# Designing an antibody Fv against an S1 motif domain

The site mixes exposed aromatic rings and backbone groups with several basic side chains, so a binder faces greasy, polar and charged surfaces close together. It lies on the S1 motif domain of translation initiation factor 2 subunit alpha from Thermoplasma acidophilum. Every structure and binding verdict here comes from computation, not experiment.

Target: GDLVVVKITEVKNFGANGVLEEYPGVEGYIHISEVATGWVKHIRSYLREGQRVVCKVIGVNPERKVVDLSLK

Starting Fv: VH: QVQLVESGGGVVRPGRSLRLSCAASGFTFDAYADNWVRQAPGKGLEWVAYIIIKTGRKYYRDSVKGRFTISRDDSKNTLYLQMNSLRTEDTAVYYCARVTMVKRENGDIVTVMNVWGLGTTVTVSS VL: DIVMTQSPLSLSVTPGEPASISCRSSQSLLESEGYSLLDWYLQKPGHSPQLLIYLGSDRLSGVPDRFSGSGSGTEYTLKISRVEAEDVGVYYCMQVQDNELTFGQGTKLEIK

Predicted complex (target, then binder):
Amino acid sequence: GDLVVVKITEVKNFGANGVLEEYPGVEGYIHISEVATGWVKHIRSYLREGQRVVCKVIGVNPERKVVDLSLK
Amino acid sequence: QVQLVESGGGVVRPGRSLRLSCAASGFTFDAYADNWVRQAPGKGLEWVAYIIIKTGRKYYRDSVKGRFTISRDDSKNTLYLQMNSLRTEDTAVYYCARVTMVKRENGDIVTVMNVWGLGTTVTVSS
Amino acid sequence: DIVMTQSPLSLSVTPGEPASISCRSSQSLLESEGYSLLDWYLQKPGHSPQLLIYLGSDRLSGVPDRFSGSGSGTEYTLKISRVEAEDVGVYYCMQVQDNELTFGQGTKLEIK
Repeated sequence: GDLVVVKITEVKNFGANGVLEEYPGVEGYIHISEVATGWVKHIRSYLREGQRVVCKVIGVNPERKVVDLSLK
Repeated sequence: QVQLVESGGGVVRPGRSLRLSCAASGFTFDAYADNWVRQAPGKGLEWVAYIIIKTGRKYYRDSVKGRFTISRDDSKNTLYLQMNSLRTEDTAVYYCARVTMVKRENGDIVTVMNVWGLGTTVTVSS
Repeated sequence: DIVMTQSPLSLSVTPGEPASISCRSSQSLLESEGYSLLDWYLQKPGHSPQLLIYLGSDRLSGVPDRFSGSGSGTEYTLKISRVEAEDVGVYYCMQVQDNELTFGQGTKLEIK
């Protein structure tokens, strides 16, 4: 549930990848369903490569060093 | 190829309940959301409700809030609409419609409501 | 609440001639990156609706190039460069904002 600062590295088919700037080596993933409330029509209206956003951590995968993130 | 098949329509008196089902077949990995859209006889399209498949979040038109409940059984890939306290103005053909994720030529991902069932008819009359 | 207003509500066109259908929204449909959150649907007689155009101007795969969408902000147009018999039906614009979907009232296209 903690808030983290994420730099978006790639906007992909079902979401976006980023790096947690406060935790080197840790990557995060924002699924398109976690980008905003309601029906997200176009993910790039909300996220672009290089953008810094504040996200809530909603899950952790320690073996892959990936956290699941939400902008909601 | 995804196909949507609605069922559960019928003729009922005002104040009664019906439950509509929409069975989806085919690959669903690109499925984003499911909708119910209705069309009264001789009238245009009217959105009723949608559910975001991954999160289960639900949204309703104001005139059906508190009376209708949208839901999914993910194990059966089936969408439902529980319709309580039915009124004559709920008379319509009810379509289920799926929002899928599609890629534009430039690589952008867009969600579009591009898969529709054939509809099931609900008639509410005294 | 967003109101979607189409004009005309009915249109008769000679085969091979162009057609133009307008959709006006009570609020801008532009999102922050300049894309229009406006889709166009066709419902042929006796059939369920089918998507033609999304994001104001993008054709869905398989939609003939005689269909084109344009517009920005609050005013949008669907054009058919040369109407064919298979284009008969009711055309709807649709928007998604504020967790709601709103259709226009529809424009019936007929062949003269």

HC and LC mark the binder's heavy and light chains, each numbered sequentially; unprefixed residues are the target's. Each step modifies the reference, the best design so far.

## Step 1

Lysine goes in place of HC Asp108, which hydrogen-bonds to His42 and salt-bridges Arg44 from CDR-H3. According to the structural model, this decreases binding. No reliable pose emerges, but lysine probably turns attraction to Arg44 into repulsion.

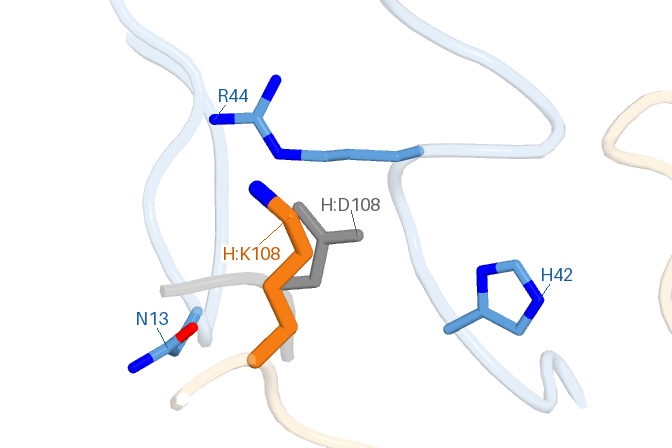
Lysine (orange) in place of HC Asp108 (gray), with target Asn13, His42 and Arg44 (blue). In every panel, a dashed line is a polar contact in that particular model; some don't hold up in repeat predictions, and the text doesn't count them.

## Step 2

Tyrosine replaces HC Ile52, which grazes Trp39; isoleucine replaces HC Arg57, beside Lys72; and lysine replaces LC Glu31, hydrogen-bonded to Ser45. The bottom line is poorer predicted binding. The modelled complex is too uncertain to show why.

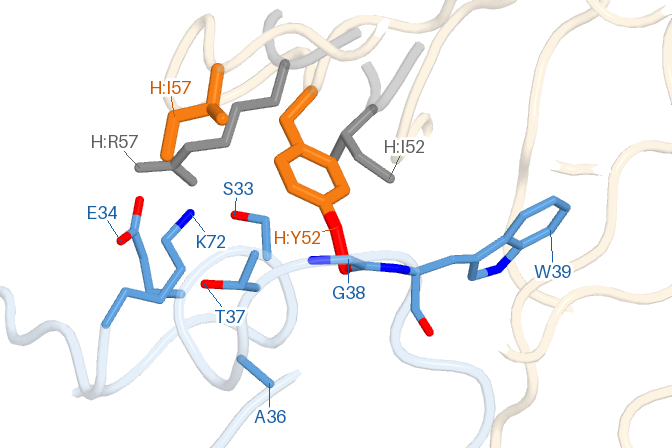
Tyrosine and isoleucine in place of HC Ile52 and HC Arg57, with Ser33, Trp39 and Lys72.

## Step 3

Isoleucine goes in place of HC Ala33, a CDR-H1 residue without steady target contact. Applied to the reference, this strongly favors predicted binding and is carried forward. Isoleucine rests against Trp39, probably filling space beside the indole that a methyl group cannot reach.

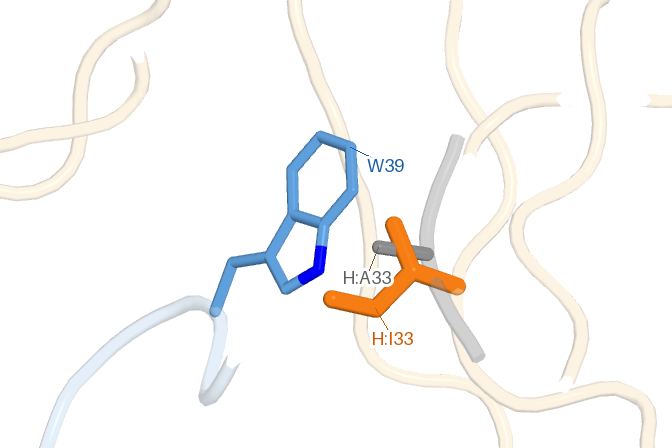
Isoleucine in place of HC Ala33, with Trp39.

## Step 4

Leucine replaces HC Tyr32, which contacts Ile32 and Ser33 and hydrogen-bonds to the Gly38 and Val40 backbone. Lysine replaces LC Asp39, the salt-bridge partner of Lys41. Once both are made, the modelled interaction is severely undermined. The pose is unreliable, but leucine lacks the hydroxyl and lysine would likely repel Lys41.

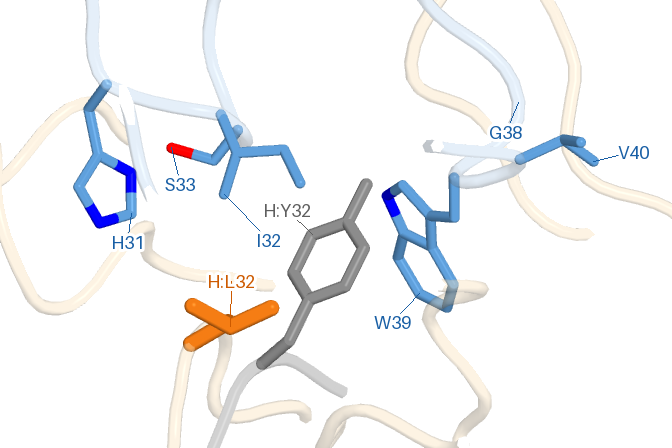
Leucine in place of HC Tyr32, with Ile32, Gly38 and Val40.

## Step 5

Serines replace HC Asp30, against Phe14, and HC Met101, against Phe14 and Ile32. The model predicts increased binding, and this becomes the reference. HC Ser30 only brushes Phe14, while HC Ser101 meets Asn13 and Phe14. HC Tyr32 and HC Thr111 also gain contact with Phe14, suggesting that smaller neighbors let them settle around its ring.

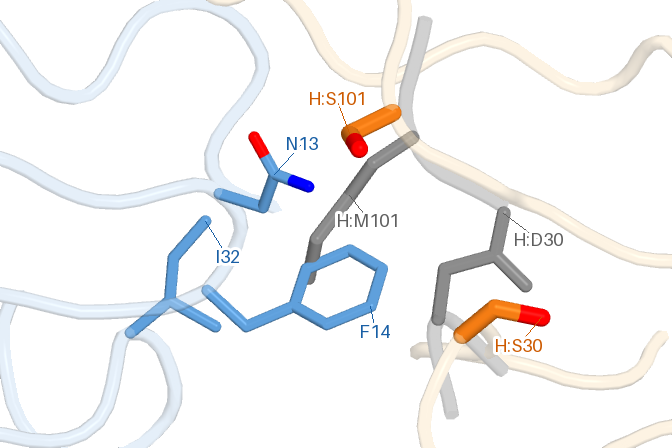
Serines in place of HC Asp30 and HC Met101, with Asn13, Phe14 and Ile32.

## Step 6

Serines replace HC Ala31, which skims Phe14, and HC Thr55, which skims Ser33 and Glu34. On balance, predicted binding is unaffected, and the reference stays. Both contacts remain glancing, so little seems to depend on them.

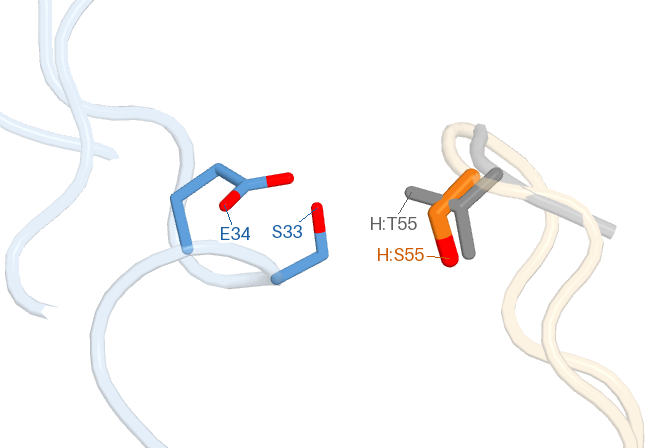
Serine in place of HC Thr55, with Ser33 and Glu34.

## Step 7

Histidine replaces HC Tyr50, hydrogen-bonded to the Trp39 backbone, and aspartate replaces HC Thr111, hydrogen-bonded to Trp39, Val40 and Lys41. The pair strongly disfavors computed binding. No dependable pose results; histidine may fall short of the backbone, and a carboxylate may be costly to bury.

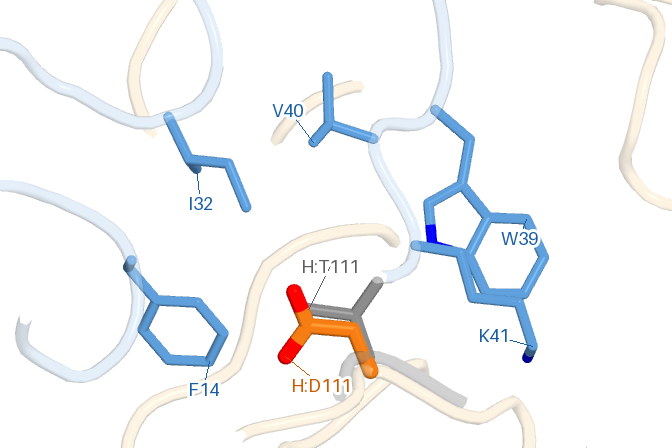
Aspartate in place of HC Thr111, with Trp39, Val40 and Lys41.

## Step 8

Phenylalanine replaces HC Tyr32, the backbone partner of Gly38 and Val40, and glycine replaces HC Ser101, against Asn13 and Phe14. With both made, the predicted interaction is greatly weakened. Phenylalanine still touches Phe14 and Ile32 but loses the hydrogen bonds and Trp39 contact, while glycine hardly reaches Phe14. Either loss could be responsible.

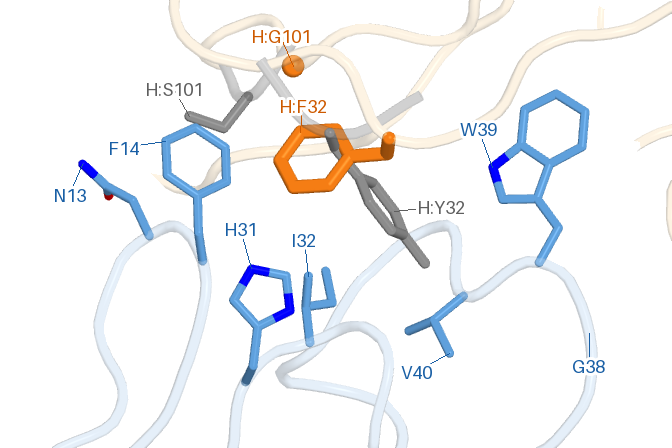
Phenylalanine and glycine in place of HC Tyr32 and HC Ser101, with Phe14, Gly38 and Val40.

## Step 9

Aspartate replaces HC Arg57, near the like-charged Lys72; tyrosine replaces HC Ile109, against Val11, Lys12 and Asn13; and isoleucine replaces LC Val96, against Trp39 and Lys41. According to the model, binding increases, and all three are kept. HC Asp57 salt-bridges Lys72, while the others retain most of the earlier contacts. Turning repulsion into attraction plausibly helps, though no substitution is tested alone.

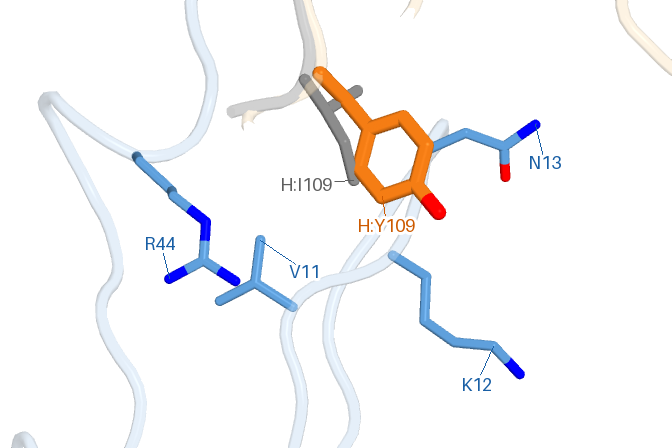
Tyrosine in place of HC Ile109, with Val11, Lys12 and Asn13.

## Step 10

Aspartate replaces HC Ser30, now against Phe14, and tyrosine replaces HC Lys54, against His31. The net result is about the same predicted binding, so neither is kept. Tyrosine holds His31 and adds Ser33, while aspartate merely grazes Phe14; these small shifts may cancel.

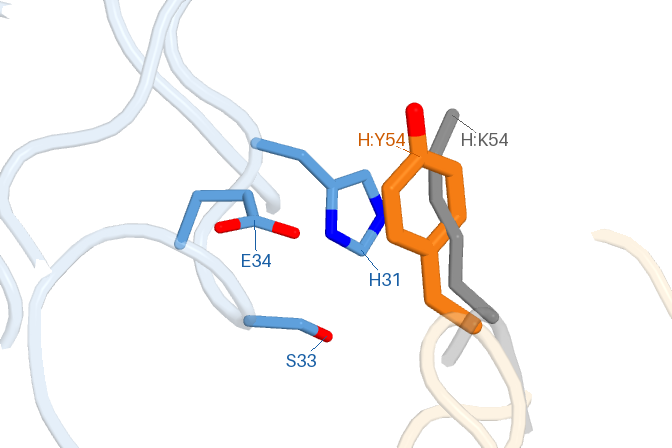
Tyrosine in place of HC Lys54, with His31 and Ser33.

## Step 11

Leucine goes in place of LC Glu33, which leans on Ser45 from CDR-L1. Applied to the reference, it is binding-neutral in the model and is not adopted. Leucine makes the same contact, suggesting that charge matters little here.

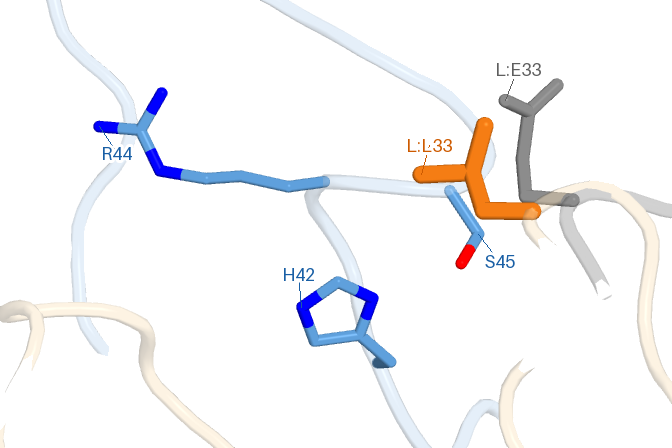
Leucine in place of LC Glu33, with His42, Arg44 and Ser45.

## Step 12

Valines replace HC Tyr32, which contacts Phe14 and Trp39 and bonds to target backbone, and HC Thr55, which brushes Ser33. Serine replaces LC Glu31, hydrogen-bonded to Ser45. Once these are made, the computed interaction is badly undermined. HC Val55 rests on Ser33, but HC Val32 scarcely reaches Phe14 and Ile32, and LC Ser31 loses Ser45. Losing tyrosine, as in steps 4 and 8, is a likely contributor.

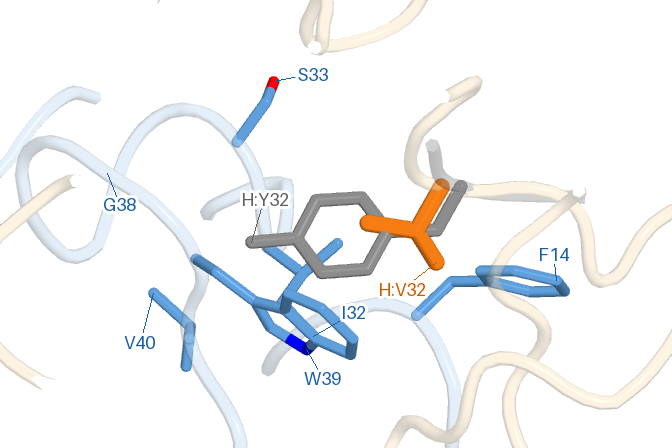
Valine in place of HC Tyr32, with Phe14, Ile32 and Trp39.

## Step 13

Aspartate goes in place of LC Asn99, which lightly touches Thr37, Gly38 and Trp39 from CDR-L3. The model leaves binding essentially unaffected, and the reference stands. Aspartate makes no lasting contact, but there is apparently little to lose.

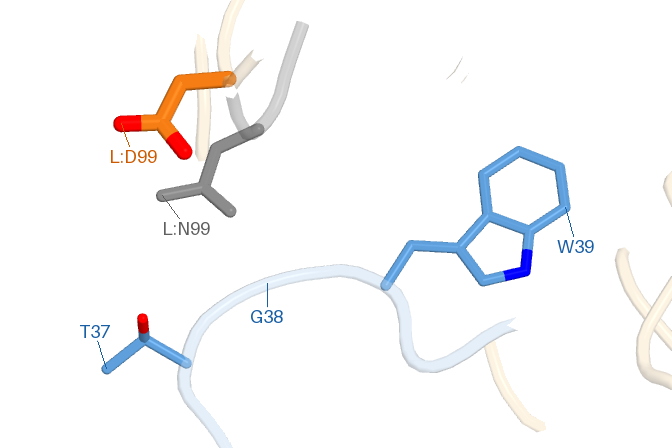
Aspartate in place of LC Asn99, with Thr37, Gly38 and Trp39.

## Step 14

Threonines replace HC Val99, against Trp39, and LC Ile96, against Trp39 and Lys41. Isoleucine returns in place of HC Tyr109, against Lys12 and Asn13. The verdict is poorer predicted binding. HC Ile109 gains a backbone hydrogen bond with Ile43, while LC Thr96 loses Lys41. Both threonines still touch Trp39, where their hydroxyls may suit the ring less than hydrocarbon does.

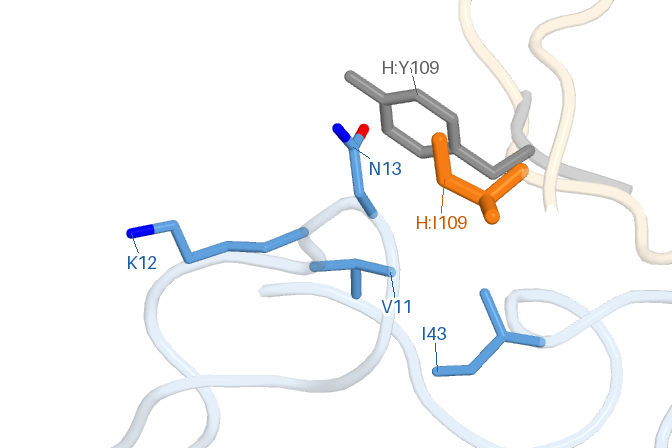
Isoleucine in place of HC Tyr109, with Lys12, Asn13 and Ile43.

## Step 15

Arginines replace HC Tyr50 and HC Tyr59, hydrogen-bonded to the Trp39 and Gly38 backbone respectively, and LC Asp39, paired with Lys41. Together they heavily disfavor modelled binding. Those bonds all disappear, as does the salt bridge to Lys72. Extra positive charge probably clashes with this basic surface.

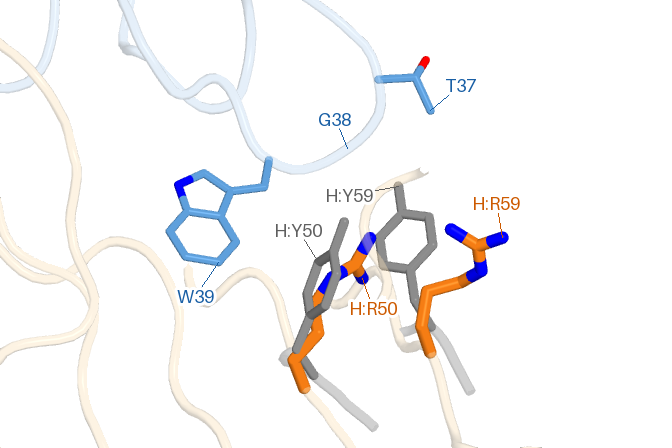
Arginines in place of HC Tyr50 and HC Tyr59, with Gly38 and Trp39.

## Step 16

Asparagine goes in place of HC Thr111, hydrogen-bonded to Trp39, Val40 and Lys41 from CDR-H3. Once it is made, the predicted interaction is weakened. Asparagine bonds to Trp39 through its backbone instead and keeps only part of the bonding to Lys41, while HC Asp57 loses its salt bridge. Threonine's compact shape and hydroxyl seem to fit this network better, consistent with step 7.

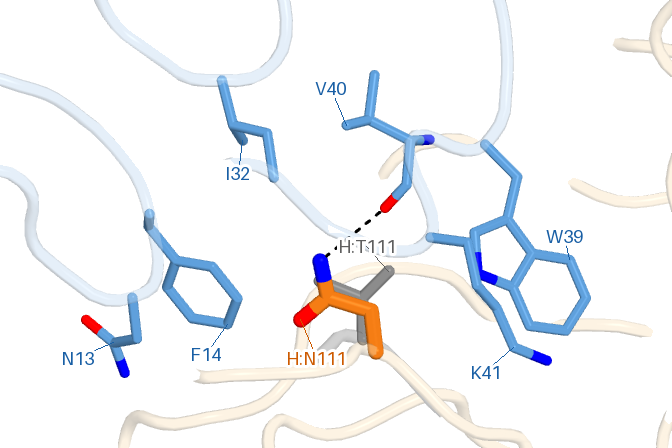
Asparagine in place of HC Thr111, with Trp39, Val40 and Lys41.

## Step 17

In CDR-H1, serine replaces HC Phe29, which grazes Phe14, and aspartate replaces HC Ser30, which rests on it. According to the model, binding is about the same, and neither is retained. Both contacts persist, suggesting a tolerant edge of the interface.

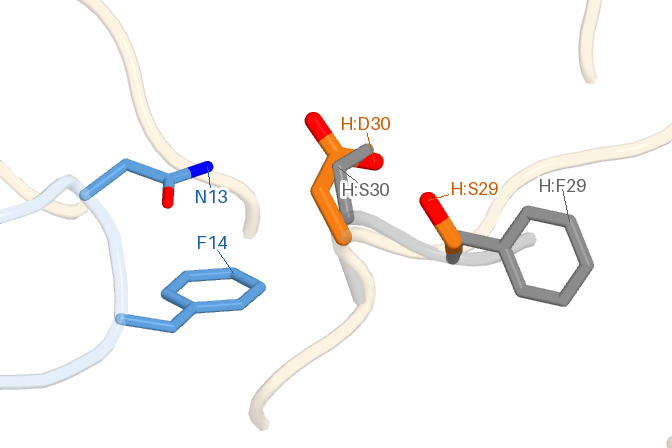
Serine and aspartate in place of HC Phe29 and HC Ser30, with Asn13 and Phe14.

## What the predictions favor

The best design combines steps 3, 5 and 9 and is predicted to bind far better than the start.

Final Fv: VH: QVQLVESGGGVVRPGRSLRLSCAASGFTFSAYIDNWVRQAPGKGLEWVAYIIIKTGDKYYRDSVKGRFTISRDDSKNTLYLQMNSLRTEDTAVYYCARVTSVKRENGDYVTVMNVWGLGTTVTVSS VL: DIVMTQSPLSLSVTPGEPASISCRSSQSLLESEGYSLLDWYLQKPGHSPQLLIYLGSDRLSGVPDRFSGSGSGTEYTLKISRVEAEDVGVYYCMQIQDNELTFGQGTKLEIK

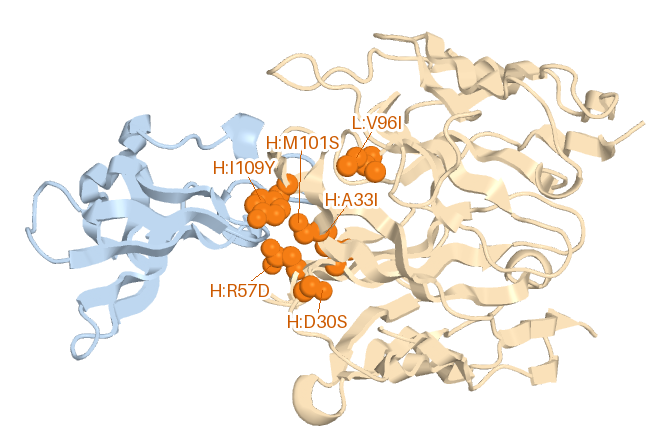
The final complex, with the target pale blue, the binder pale orange and substituted side chains as orange spheres.

The predictions favor a hydrophobic pocket around Trp39, built from HC Ile33, HC Val99, LC Met94, LC Ile96 and LC Leu101. Of these, HC Ile33 alone is shown to bring a gain by itself. The stretch from Gly38 to Lys41 is best met by neutral, hydroxyl-bearing residues that bond to its backbone: HC Tyr32, HC Tyr50, HC Tyr59 and HC Thr111. The evidence for the tyrosines comes only from combined substitutions.

Basic target residues favor acidic partners: LC Asp39 for Lys41, HC Asp108 for Arg44 and HC Asp57 for Lys72. Serine at HC 101 appears to suit Phe14, while HC 30, LC 33 and LC 99 tolerate the changes tried. The better-ranked designs avoid positive charge opposite the basic residues, added polarity in the Trp39 pocket, and loss of the hydroxyls that hold the target's backbone.